Client: The target is the addiction module toxin RelE, from bacteria: MRIVNRQITDQAKRKYTDCKKSINCWITECEKVIWNTTQDIKNKYRTASFLHNNIVIFNIKGNTYRLVIKVAYKNKTVYIIWFGTHEDYQKKDWEKADKGATDE

The starting binder is an antibody Fv: VH: EVQLQQSGPGLVKPSQTLSLTCAISGDSISKLFRYWNWIRQSPSRGLEWLGRTFYNIGWINDYAVSVKSRITINPDTSKNQFSLQLNSVTPEDTAVYYCARDYPSLFSPNLSYALAVWGQGTMVTVSS VL: QAVVTQPASVSGSPGQSITISCTGTSSDVRRFNFVSWYQQHPGKAPKLIIYENSKRPSGISYRFSGSKSGNTASLTISGLQAEDEANYYCSSFFENYSFGGGTKVTVL

In silico complex, binder last:
């Protein structure tokens, strides 16, 4: 997959030095493969969560960090959306953000 | 209603720094999934994206390659505004400068990257 | 670098339909995506009229429609009116925004 918005994970590696190896591993694996379906992701990342609209949430460095992406399967592209601690992730209602996030 | 109000000088001498400010009302600069852009427009270059700032676990800046060595975009959360600084200007930097907010549609079936809210524009002339 | 191209001008008579093309120059069609269209009247900021290739923001007339096929996107203005006389810019997004050179629409 091609990865877009890597600035988010680059910032995360600078701020959380203990996740650097885990983030680099995820990036390397993502760039080696093509995901056509959610099952392709599930086969490798069994603990990943799947939300509406092709949003995928990965556990990074066990349960310490969360990586949120959006997958464009047809374009073979991954958009990095958000990275943070498990605690910061839990403070957000990601399901409700889907239905009321636009000001339009 | 979200509004962007620009301010800054309209005349800058060559080799000096262009400095503009965009004040935000009806939204907060530090909210997630808010991207704060600078764009310029000239007769010779048309519309040109210069860069953006946004917040994740801290502030992130993305700059156009053409200006990356000269540009700085700074958020100011206490004033709910963001600034543009462009160093070492030449007459080729003469343009109308706009700030704009894009709003990605995070959970739509397709990603939406569009500049939906624009400032009023600031004509900046670089001249001796 | 994803350069986007547009015709310099298009003209039509009141009531006609006109189409403005927007073409990505990259051989990688994935770099030409998230096409948006902006209308700009003289002395005013650009106004978003189409996003996500074909969607209209609230308050934009149904006379404006967008489409995309491969490396080419189109803006169609049906029922052309005098107030449609403006410059029209397409954009694509891939890590950053790329704008077309603009198309001047003249209403005859």
């Amino acid at each position: 997959m091609r990865i877009v918005n890597r600035q988010i994970t680059d910032q995360a590696k600078r701020k959380y030095t203990d996740c650097k190896k885990s983030i680099n591993c995820w990036i390397t694996e993502c760039e080696k493969v093509i995901w056509n379906t959610t099952q392709d992701i599930k086969n490798k990342y069994r603990t990943a969560s799947f939300l509406h609209n092709n949003i995928v949430i990965f556990n990074i460095k066990g349960n310490t960090y969360r990586l949120v992406i959006k997958v464009a399967y047809k374009n073979k592209t991954v958009y990095i959306i958000w990275f943070g601690t498990h605690e910061d992730y839990q403070k957000k209602d990601w399901e409700k953000a889907d239905k009321g996030a636009t000001d339009e | 209603e979200v509004q962007l109000q620009q301010s800054g000088p309209g005349l800058v001498k060559p080799s000096q720094t262009l400095s503009l400010t965009c004040a935000i009302s009806g939204d907060s600069i530090s909210k997630l999934f808010r991207y704060w852009n600078w764009i310029r427009q000239s007769p010779s270059r048309g519309l040109e994206w210069l860069g953006r700032t946004f917040y994740n676990i801290g502030w992130i800046n993305d700059y156009a390659v053409s200006v990356k060595s000269r540009i700085t975009i700074n958020p100011d959360t206490s004033k709910n505004q963001f600034s543009l600084q462009l160093n070492s200007v030449t007459p080729e930097d003469t343009a109308v400068y706009y700030c704009a907010r894009d709003y990605p549609s995070l959970f739509s079936p397709n990603l939406s990257y569009a500049l939906a809210v624009w400032g009023q524009g600031t004509m900046v002339t670089v001249s001796s | 670098q994803a350069v986007v191209t547009q015709p310099a001008s298009v003209s039509g008579s009141p009531g006609q339909s006109i189409t403005i093309s927007c073409t990505g120059t990259s051989s990688d069609v994935r770099r030409f995506n998230f096409v948006s269209w902006y209308q700009q009247h003289p002395g005013k900021a650009p106004k978003l009229i189409i996003y996500e290739n074909s969607k209209r923001p609230s308050g934009i007339s149904y006379r404006f429609s967008g489409s995309k096929s491969g490396n080419t996107a189109s803006l169609t203005i049906s029922g052309l009116q005098a107030e449609d006389e403006a410059n029209y810019y397409c954009s694509s997004f891939f890590e950053n925004y790329s704008f077309g050179g603009g198309t001047k629409v003249t209403v005859l």

Where does it sit?

Consultant: Across target helices carrying Ile8, Gln11, Lys15 and Asp98, strands carrying Ile55, Lys70, Tyr79 and Ile81, and loop residues such as Asn53 and Trp94. Numbering is sequential along each chain, with no antibody scheme. All structures and binding effects here are model predictions, not measurements. Each step is compared with the parent sequence, the best design so far.

Client: Take heavy p.Leu32Pro with p.Ile57Val. Leu32, in CDR-H1, rests on target Trp82 and Lys92. Ile57, in CDR-H2, meets target Gln11, Ala12, Lys15 and Tyr16. Is the change favourable?

Consultant: No, it is predicted to be strongly unfavourable, and no reliable pose emerges. Proline may distort its loop and valine offers less surface, but their effects can't be separated.

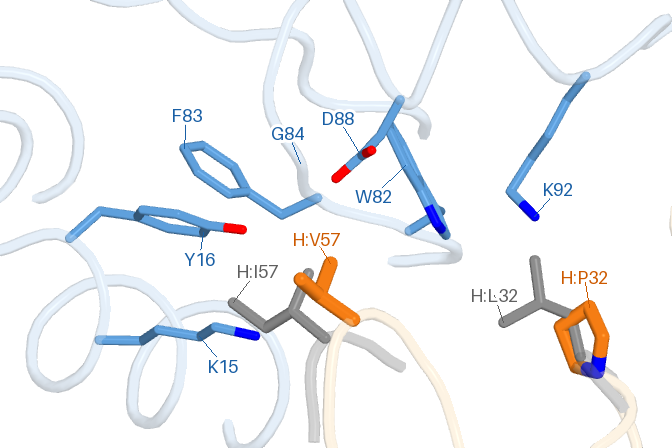
Heavy p.Leu32Pro and p.Ile57Val near target Lys15, Tyr16, Trp82 and Lys92, with old side chains gray, new ones orange and target residues blue. These views use one predicted model apiece and draw its polar contacts as dashes; a bond that most other predictions lack is treated as absent in the text.

Client: Heavy Gly58 hydrogen-bonds through its backbone to target Gln11. With p.Gly58Gln, would the binder hold on more firmly?

Consultant: No, far less firmly, the model suggests, and the complex becomes uncertain. This spot may lack room for a side chain, or need a backbone shape that glycine adopts easily.

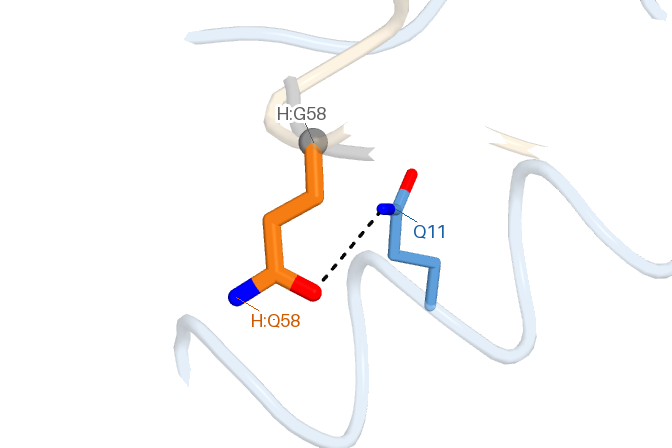
Heavy p.Gly58Gln beside target Gln11.

Client: Assess heavy p.Ile57Phe with p.Phe107Ser. Ile57 lies against the target's Gln11 helix. Phe107, in CDR-H3, touches target Leu51, Asn53, Ile55, Trp94, Ala97 and Asp98.

Consultant: Very unfavourable in the prediction, with no dependable placement. A ring at 57 could crowd the helix, while serine gives up hydrophobic surface. Either might be responsible.

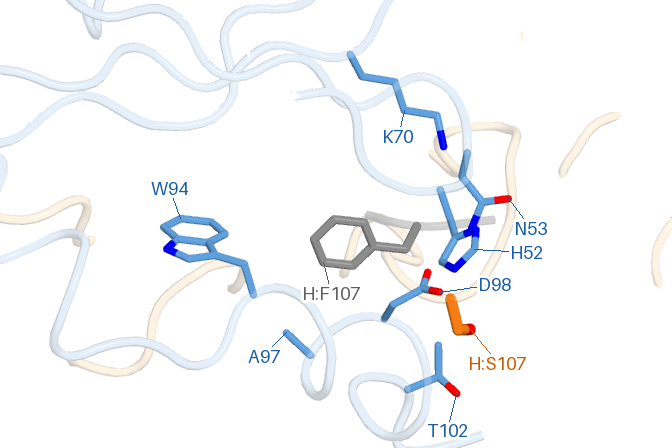
Heavy p.Phe107Ser, laid onto the parent's pose, near target Asn53, Trp94 and Asp98.

Client: What about heavy p.Pro104Ile with p.Phe107Leu? Pro104 has no lasting target contact, and Phe107 has those just described.

Consultant: Favourable, by prediction, and both mutations enter the parent sequence. Ile104 reaches target Ile81, which heavy Leu106 leaves. Leu107 touches target Asp98 and bonds to it through its backbone, and heavy Arg101 bonds to target Ala101's backbone. CDR-H3 seems to resettle with a new hydrophobic contact, though neither mutation can claim sole credit.

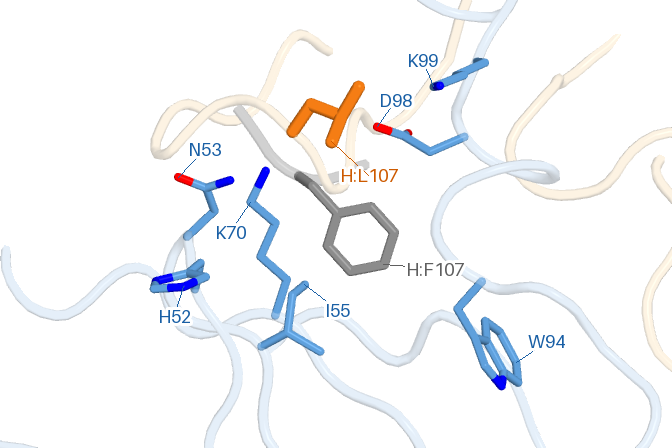
Heavy p.Phe107Leu near target Asn53, Ile55, Trp94 and Asp98.

Client: Heavy Leu111 lies on target Lys70 and Tyr79. Would p.Leu111Lys give a firmer hold?

Consultant: No, the predicted hold is about as firm as before, so leucine stays. The lysine only grazes target Glu104. Other contacts shift, with light Phe34 reaching target Lys70, and may offset the lost packing.

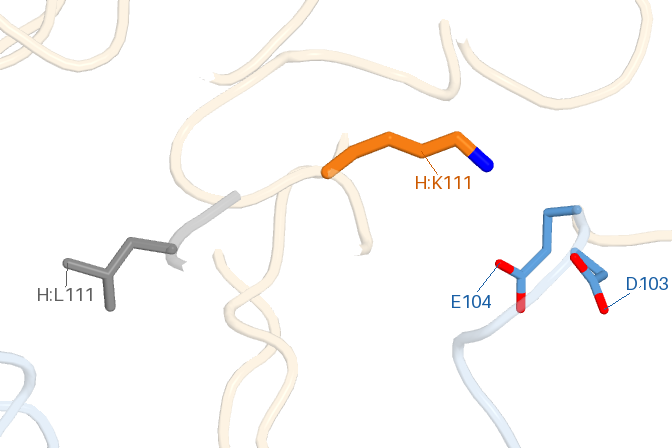
Heavy p.Leu111Lys near target Asp103 and Glu104, with the old binder laid onto the new pose.

Client: Judge heavy p.Ile60His with p.Leu111Asp. Ile60, in CDR-H2, sits against target Gln7, Ile8 and Gln11, and Leu111 against target Lys70 and Tyr79.

Consultant: Strongly unfavourable, as modelled, without a trustworthy pose. Both mutations put polar groups where hydrocarbon meets the target, which plausibly costs packing, but their shares are unknown.

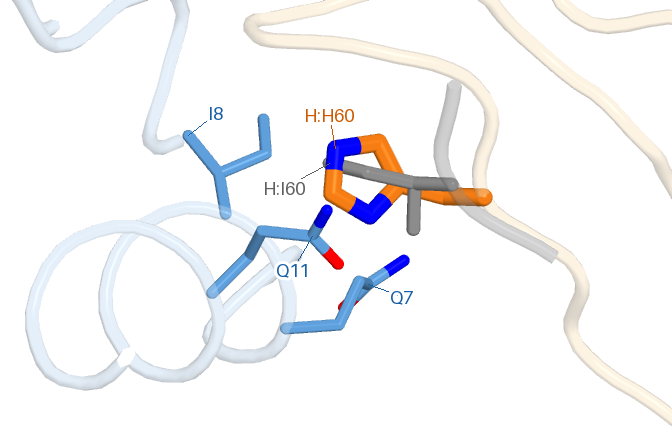
Heavy p.Ile60His beside target Gln7, Ile8 and Gln11.

Client: Heavy Leu106 now touches target Ile55 and Asp98, with backbone bonds to Asn53 and Asp98. Heavy Leu107 also engages Asp98. Is p.Leu106Thr with p.Leu107Phe favourable?

Consultant: No, it is predicted to be unfavourable. Thr106 keeps target Ile55 and adds a hydrogen bond to Asp98, while Phe107 reaches target Trp94. These contacts don't explain the decline, though threonine may be too polar for this hydrophobic spot.

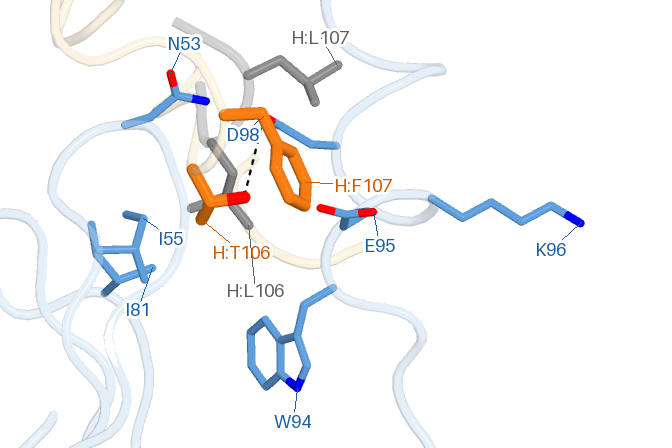
Heavy p.Leu106Thr and p.Leu107Phe near target Asn53, Ile55, Trp94 and Asp98.

Client: Heavy Tyr113, in CDR-H3, leans on target Tyr79. Would the binder grip more firmly with p.Tyr113Thr?

Consultant: Yes, more firmly in the model, and it joins the parent sequence. Threonine still touches target Tyr79, heavy Ile104 now does too, and heavy Pro109 reaches target Asn53. Light Phe34 leaves Tyr79, and heavy Arg101 loses its bond to target Ala101. Removing the ring probably lets the loop settle closer.

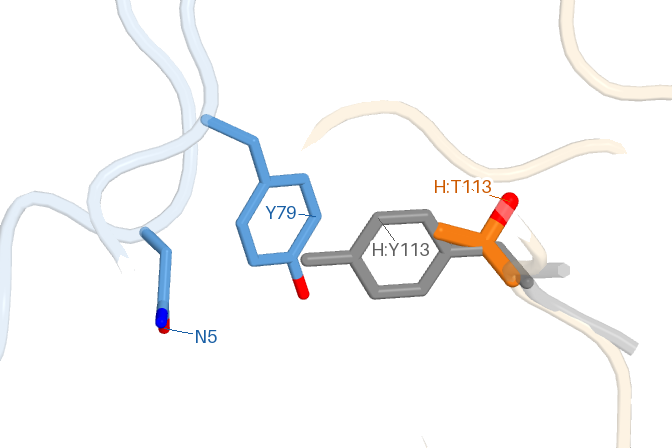
Heavy p.Tyr113Thr near target Asn5 and Tyr79.

Client: Assess heavy p.Arg52Trp with light p.Asn33Leu. Arg52 hydrogen-bonds to target Asn5, and Asn33, in CDR-L1, touches target Asn75.

Consultant: The prediction is very unfavourable. Trp52 engages target Gln7 instead, and Leu33 only brushes target Arg2 and Thr77. Farther away, heavy Leu106 loses target Trp94. Replacing these polar residues may shift the whole fit, though neither is tested alone.

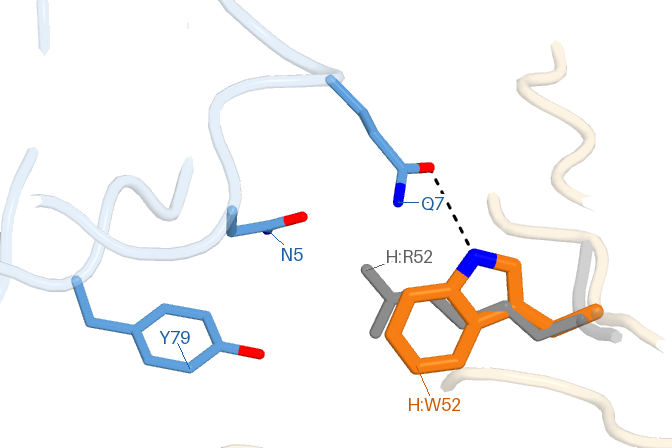
Heavy p.Arg52Trp near target Asn5, Gln7 and Tyr79.

Client: Back to heavy Gly58 and its backbone bond to target Gln11. Is p.Gly58Tyr favourable?

Consultant: No, it is computed to be strongly unfavourable. The ring lies on target Gln11 and Lys15, but heavy Ile57 and Trp59 lose their backbone bonds to Lys15 and Gln11, respectively. As with glutamine, a side chain here seems to disrupt the loop's close fit.

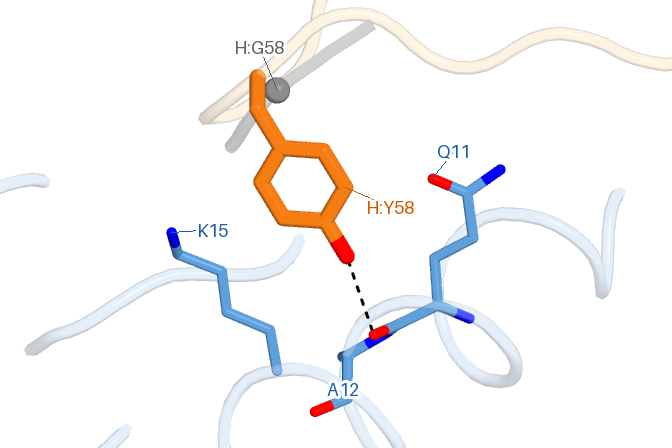
Heavy p.Gly58Tyr beside target Gln11, Ala12 and Lys15.

Client: Heavy Ile104 covers target Tyr79 and Ile81, and heavy Pro109 touches target Asn53. Would p.Ile104Phe with p.Pro109Asp tighten the hold?

Consultant: No, the expected hold is weaker. Phe104 keeps both partners and adds target Lys70, while Asp109 trades its Asn53 contact for a backbone bond to target Asn54. The ring may be too bulky, or the loop may miss proline's rigidity.

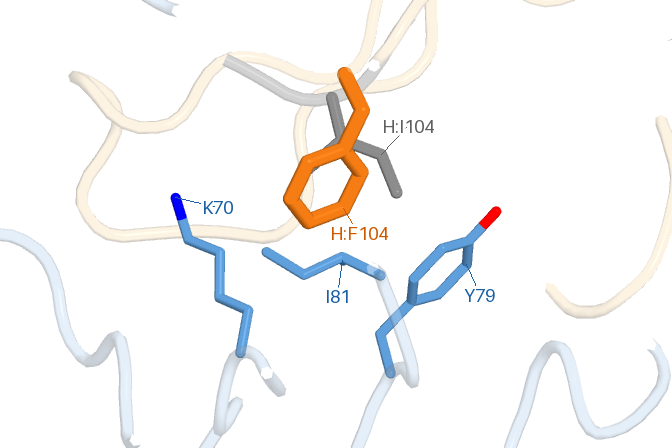
Heavy p.Ile104Phe near target Lys70, Tyr79 and Ile81.

Client: Judge heavy p.Ile57Phe with p.Ser105Glu. Ile57 has its original helix contacts. Ser105 hydrogen-bonds to target Asp98 and, by its backbone, to target Lys70.

Consultant: Very unfavourable, the model says, with no convincing pose. Glutamate could repel target Asp98, and phenylalanine could crowd the helix. Both steps containing Phe57 fare badly, but each includes another mutation.

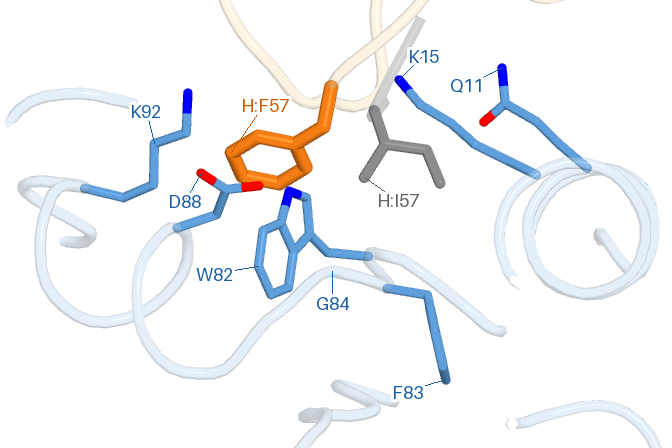
Heavy p.Ile57Phe, laid onto the parent's pose, near target Gln11, Lys15 and Trp82.

Client: Heavy Arg34, in CDR-H1, touches target Ala101 and bonds to target Ala97's backbone. Heavy Leu107 touches target Thr102, with backbone bonds to Asn53 and Asp98. Is p.Arg34His with p.Leu107Ser favourable?

Consultant: Yes, it is predicted to be favourable, and both are carried forward. His34 just grazes target Gly100, while Ser107 keeps both backbone bonds. The contacts don't explain the gain, but they suggest that 107 now works through its backbone. Serine's earlier poor showing involves Phe57 and a different parent sequence.

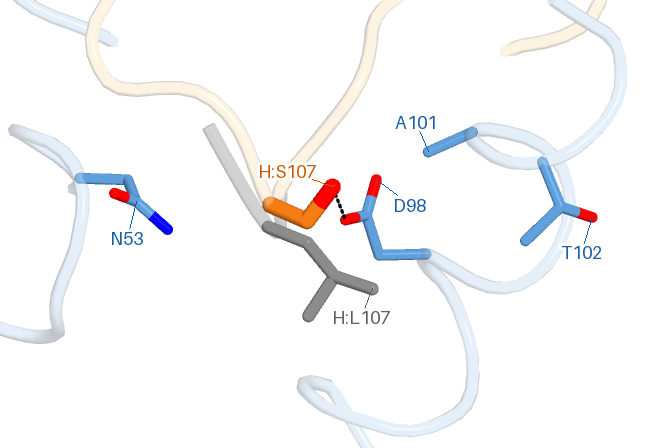
Heavy p.Leu107Ser near target Asn53, Asp98 and Thr102.

Client: Heavy Arg101 now forms a salt bridge with target Asp103, and heavy Ile104 covers target Tyr79 and Ile81. Would p.Arg101Tyr with p.Ile104Arg hold more firmly?

Consultant: No, far less firmly by prediction, and no reliable pose remains. Tyrosine can't form the salt bridge, and arginine brings charge to a hydrophobic patch. Either could account for it.

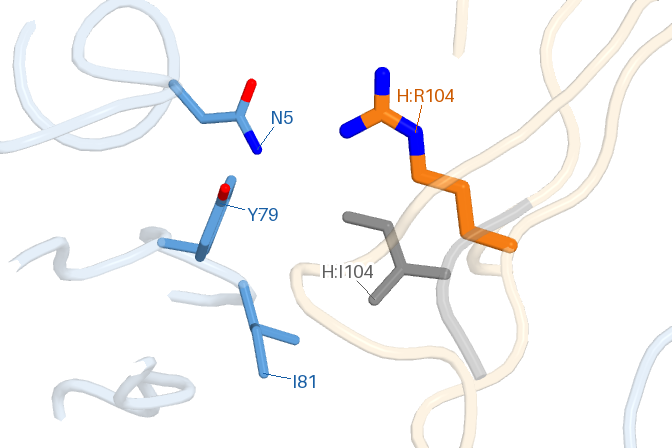
Heavy p.Ile104Arg near target Asn5, Tyr79 and Ile81.

Client: Assess heavy p.Ile60Lys alone. Ile60 still sits against target Gln7, Ile8 and Gln11.

Consultant: Strongly unfavourable in the model, which can't place the binder confidently. This step isolates position 60. Together with the histidine result, it suggests that a compact hydrophobic side chain suits this helix face.

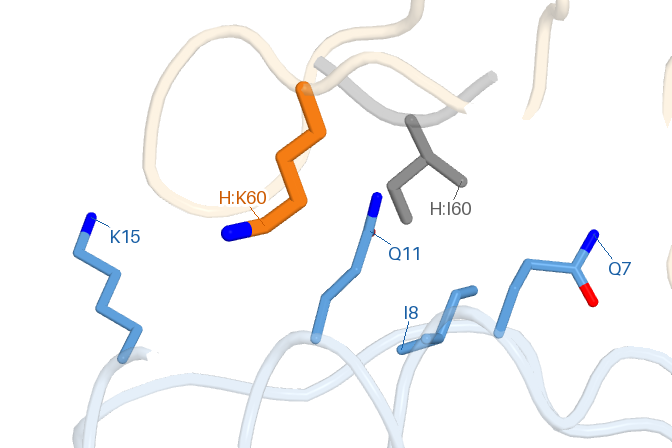
Heavy p.Ile60Lys near target Gln7, Ile8, Gln11 and Lys15.

Client: Heavy Leu106 now nestles among target Ile55, Trp94, Ala97 and Asp98, and heavy Ser108 makes a backbone bond to target Lys70. Is p.Leu106Ile with p.Ser108Asp favourable?

Consultant: It is predicted to be neutral, so the parent sequence stands. Ile106 keeps that packing except for Ala97, and Asp108 keeps the backbone bond without forming a salt bridge. Preserving the main interactions probably explains the similarity.

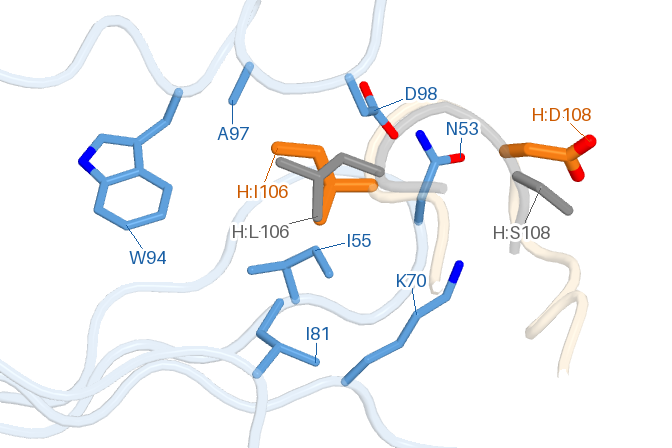
Heavy p.Leu106Ile and p.Ser108Asp near target Ile55, Lys70, Trp94 and Asp98.

Client: From those same heavy Leu106 contacts, would p.Leu106Val hold more firmly?

Consultant: No, about as firmly, as computed, and leucine stays. Valine loses target Trp94 and Ala97 but keeps Ile55 and gains a backbone bond to Asp98. A smaller aliphatic side chain appears sufficient.

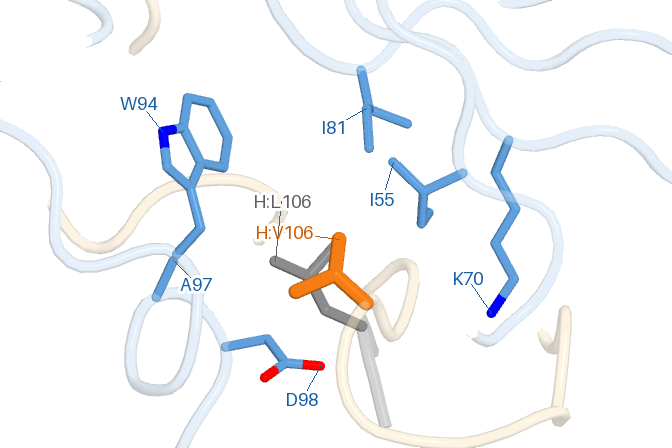
Heavy p.Leu106Val near target Ile55, Trp94, Ala97 and Asp98.

Client: Judge light p.Tyr51Ile, in the framework, with light p.Ser58Gln, in CDR-L2. Neither original residue consistently touches the target.

Consultant: The prediction looks neutral, and neither is kept. The replacements make no lasting contact either, which is probably why little changes.

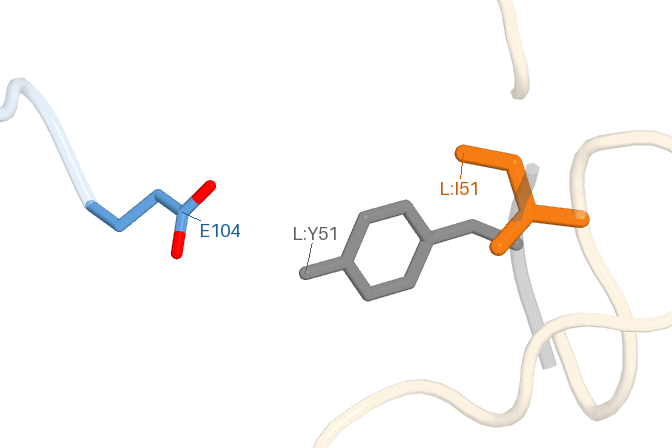
Light p.Tyr51Ile with target Glu104.

Client: Which design comes out best?

Consultant: The one carrying heavy p.Arg34His, p.Pro104Ile, p.Phe107Ser and p.Tyr113Thr, with the light chain unchanged. It is predicted to bind far better than the start, with a confidently modelled interface. Its sequence is: VH: EVQLQQSGPGLVKPSQTLSLTCAISGDSISKLFHYWNWIRQSPSRGLEWLGRTFYNIGWINDYAVSVKSRITINPDTSKNQFSLQLNSVTPEDTAVYYCARDYISLSSPNLSTALAVWGQGTMVTVSS VL: QAVVTQPASVSGSPGQSITISCTGTSSDVRRFNFVSWYQQHPGKAPKLIIYENSKRPSGISYRFSGSKSGNTASLTISGLQAEDEANYYCSSFFENYSFGGGTKVTVL

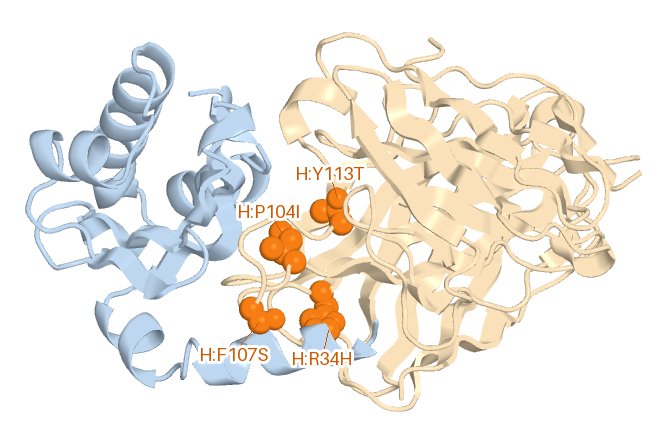
The whole final complex, with the target pale blue, the binder pale orange and the side chains that differ from the start as orange spheres.

Client: So what does this target want from a binder?

Consultant: The predictions favour heavy CDR-H2 lying close against the target's Gln11 helix, with glycine at 58 and hydrophobic isoleucine at 60, both supported by single mutations. Heavy Ile57, Leu32 and Arg52 also look worth keeping, though that evidence comes from pairs.

In heavy CDR-H3, they favour aliphatic side chains at 104, over target Tyr79 and Ile81, and at 106, against target Ile55. Threonine beats tyrosine at 113, and Arg101 pairs with target Asp103. Backbone bonds to target Asn53, Lys70 and Asp98 appear to secure the loop, and serine suffices at 107, at least alongside heavy His34. The light chain adds Phe93 on target Tyr79 and Phe94 on target Arg2 and Val4.

They argue against large side chains at heavy 58 and lysine at 60. More tentatively, they disfavour rings at heavy 57 and 104, a positive charge at 104, and an acidic side chain at 105 facing target Asp98.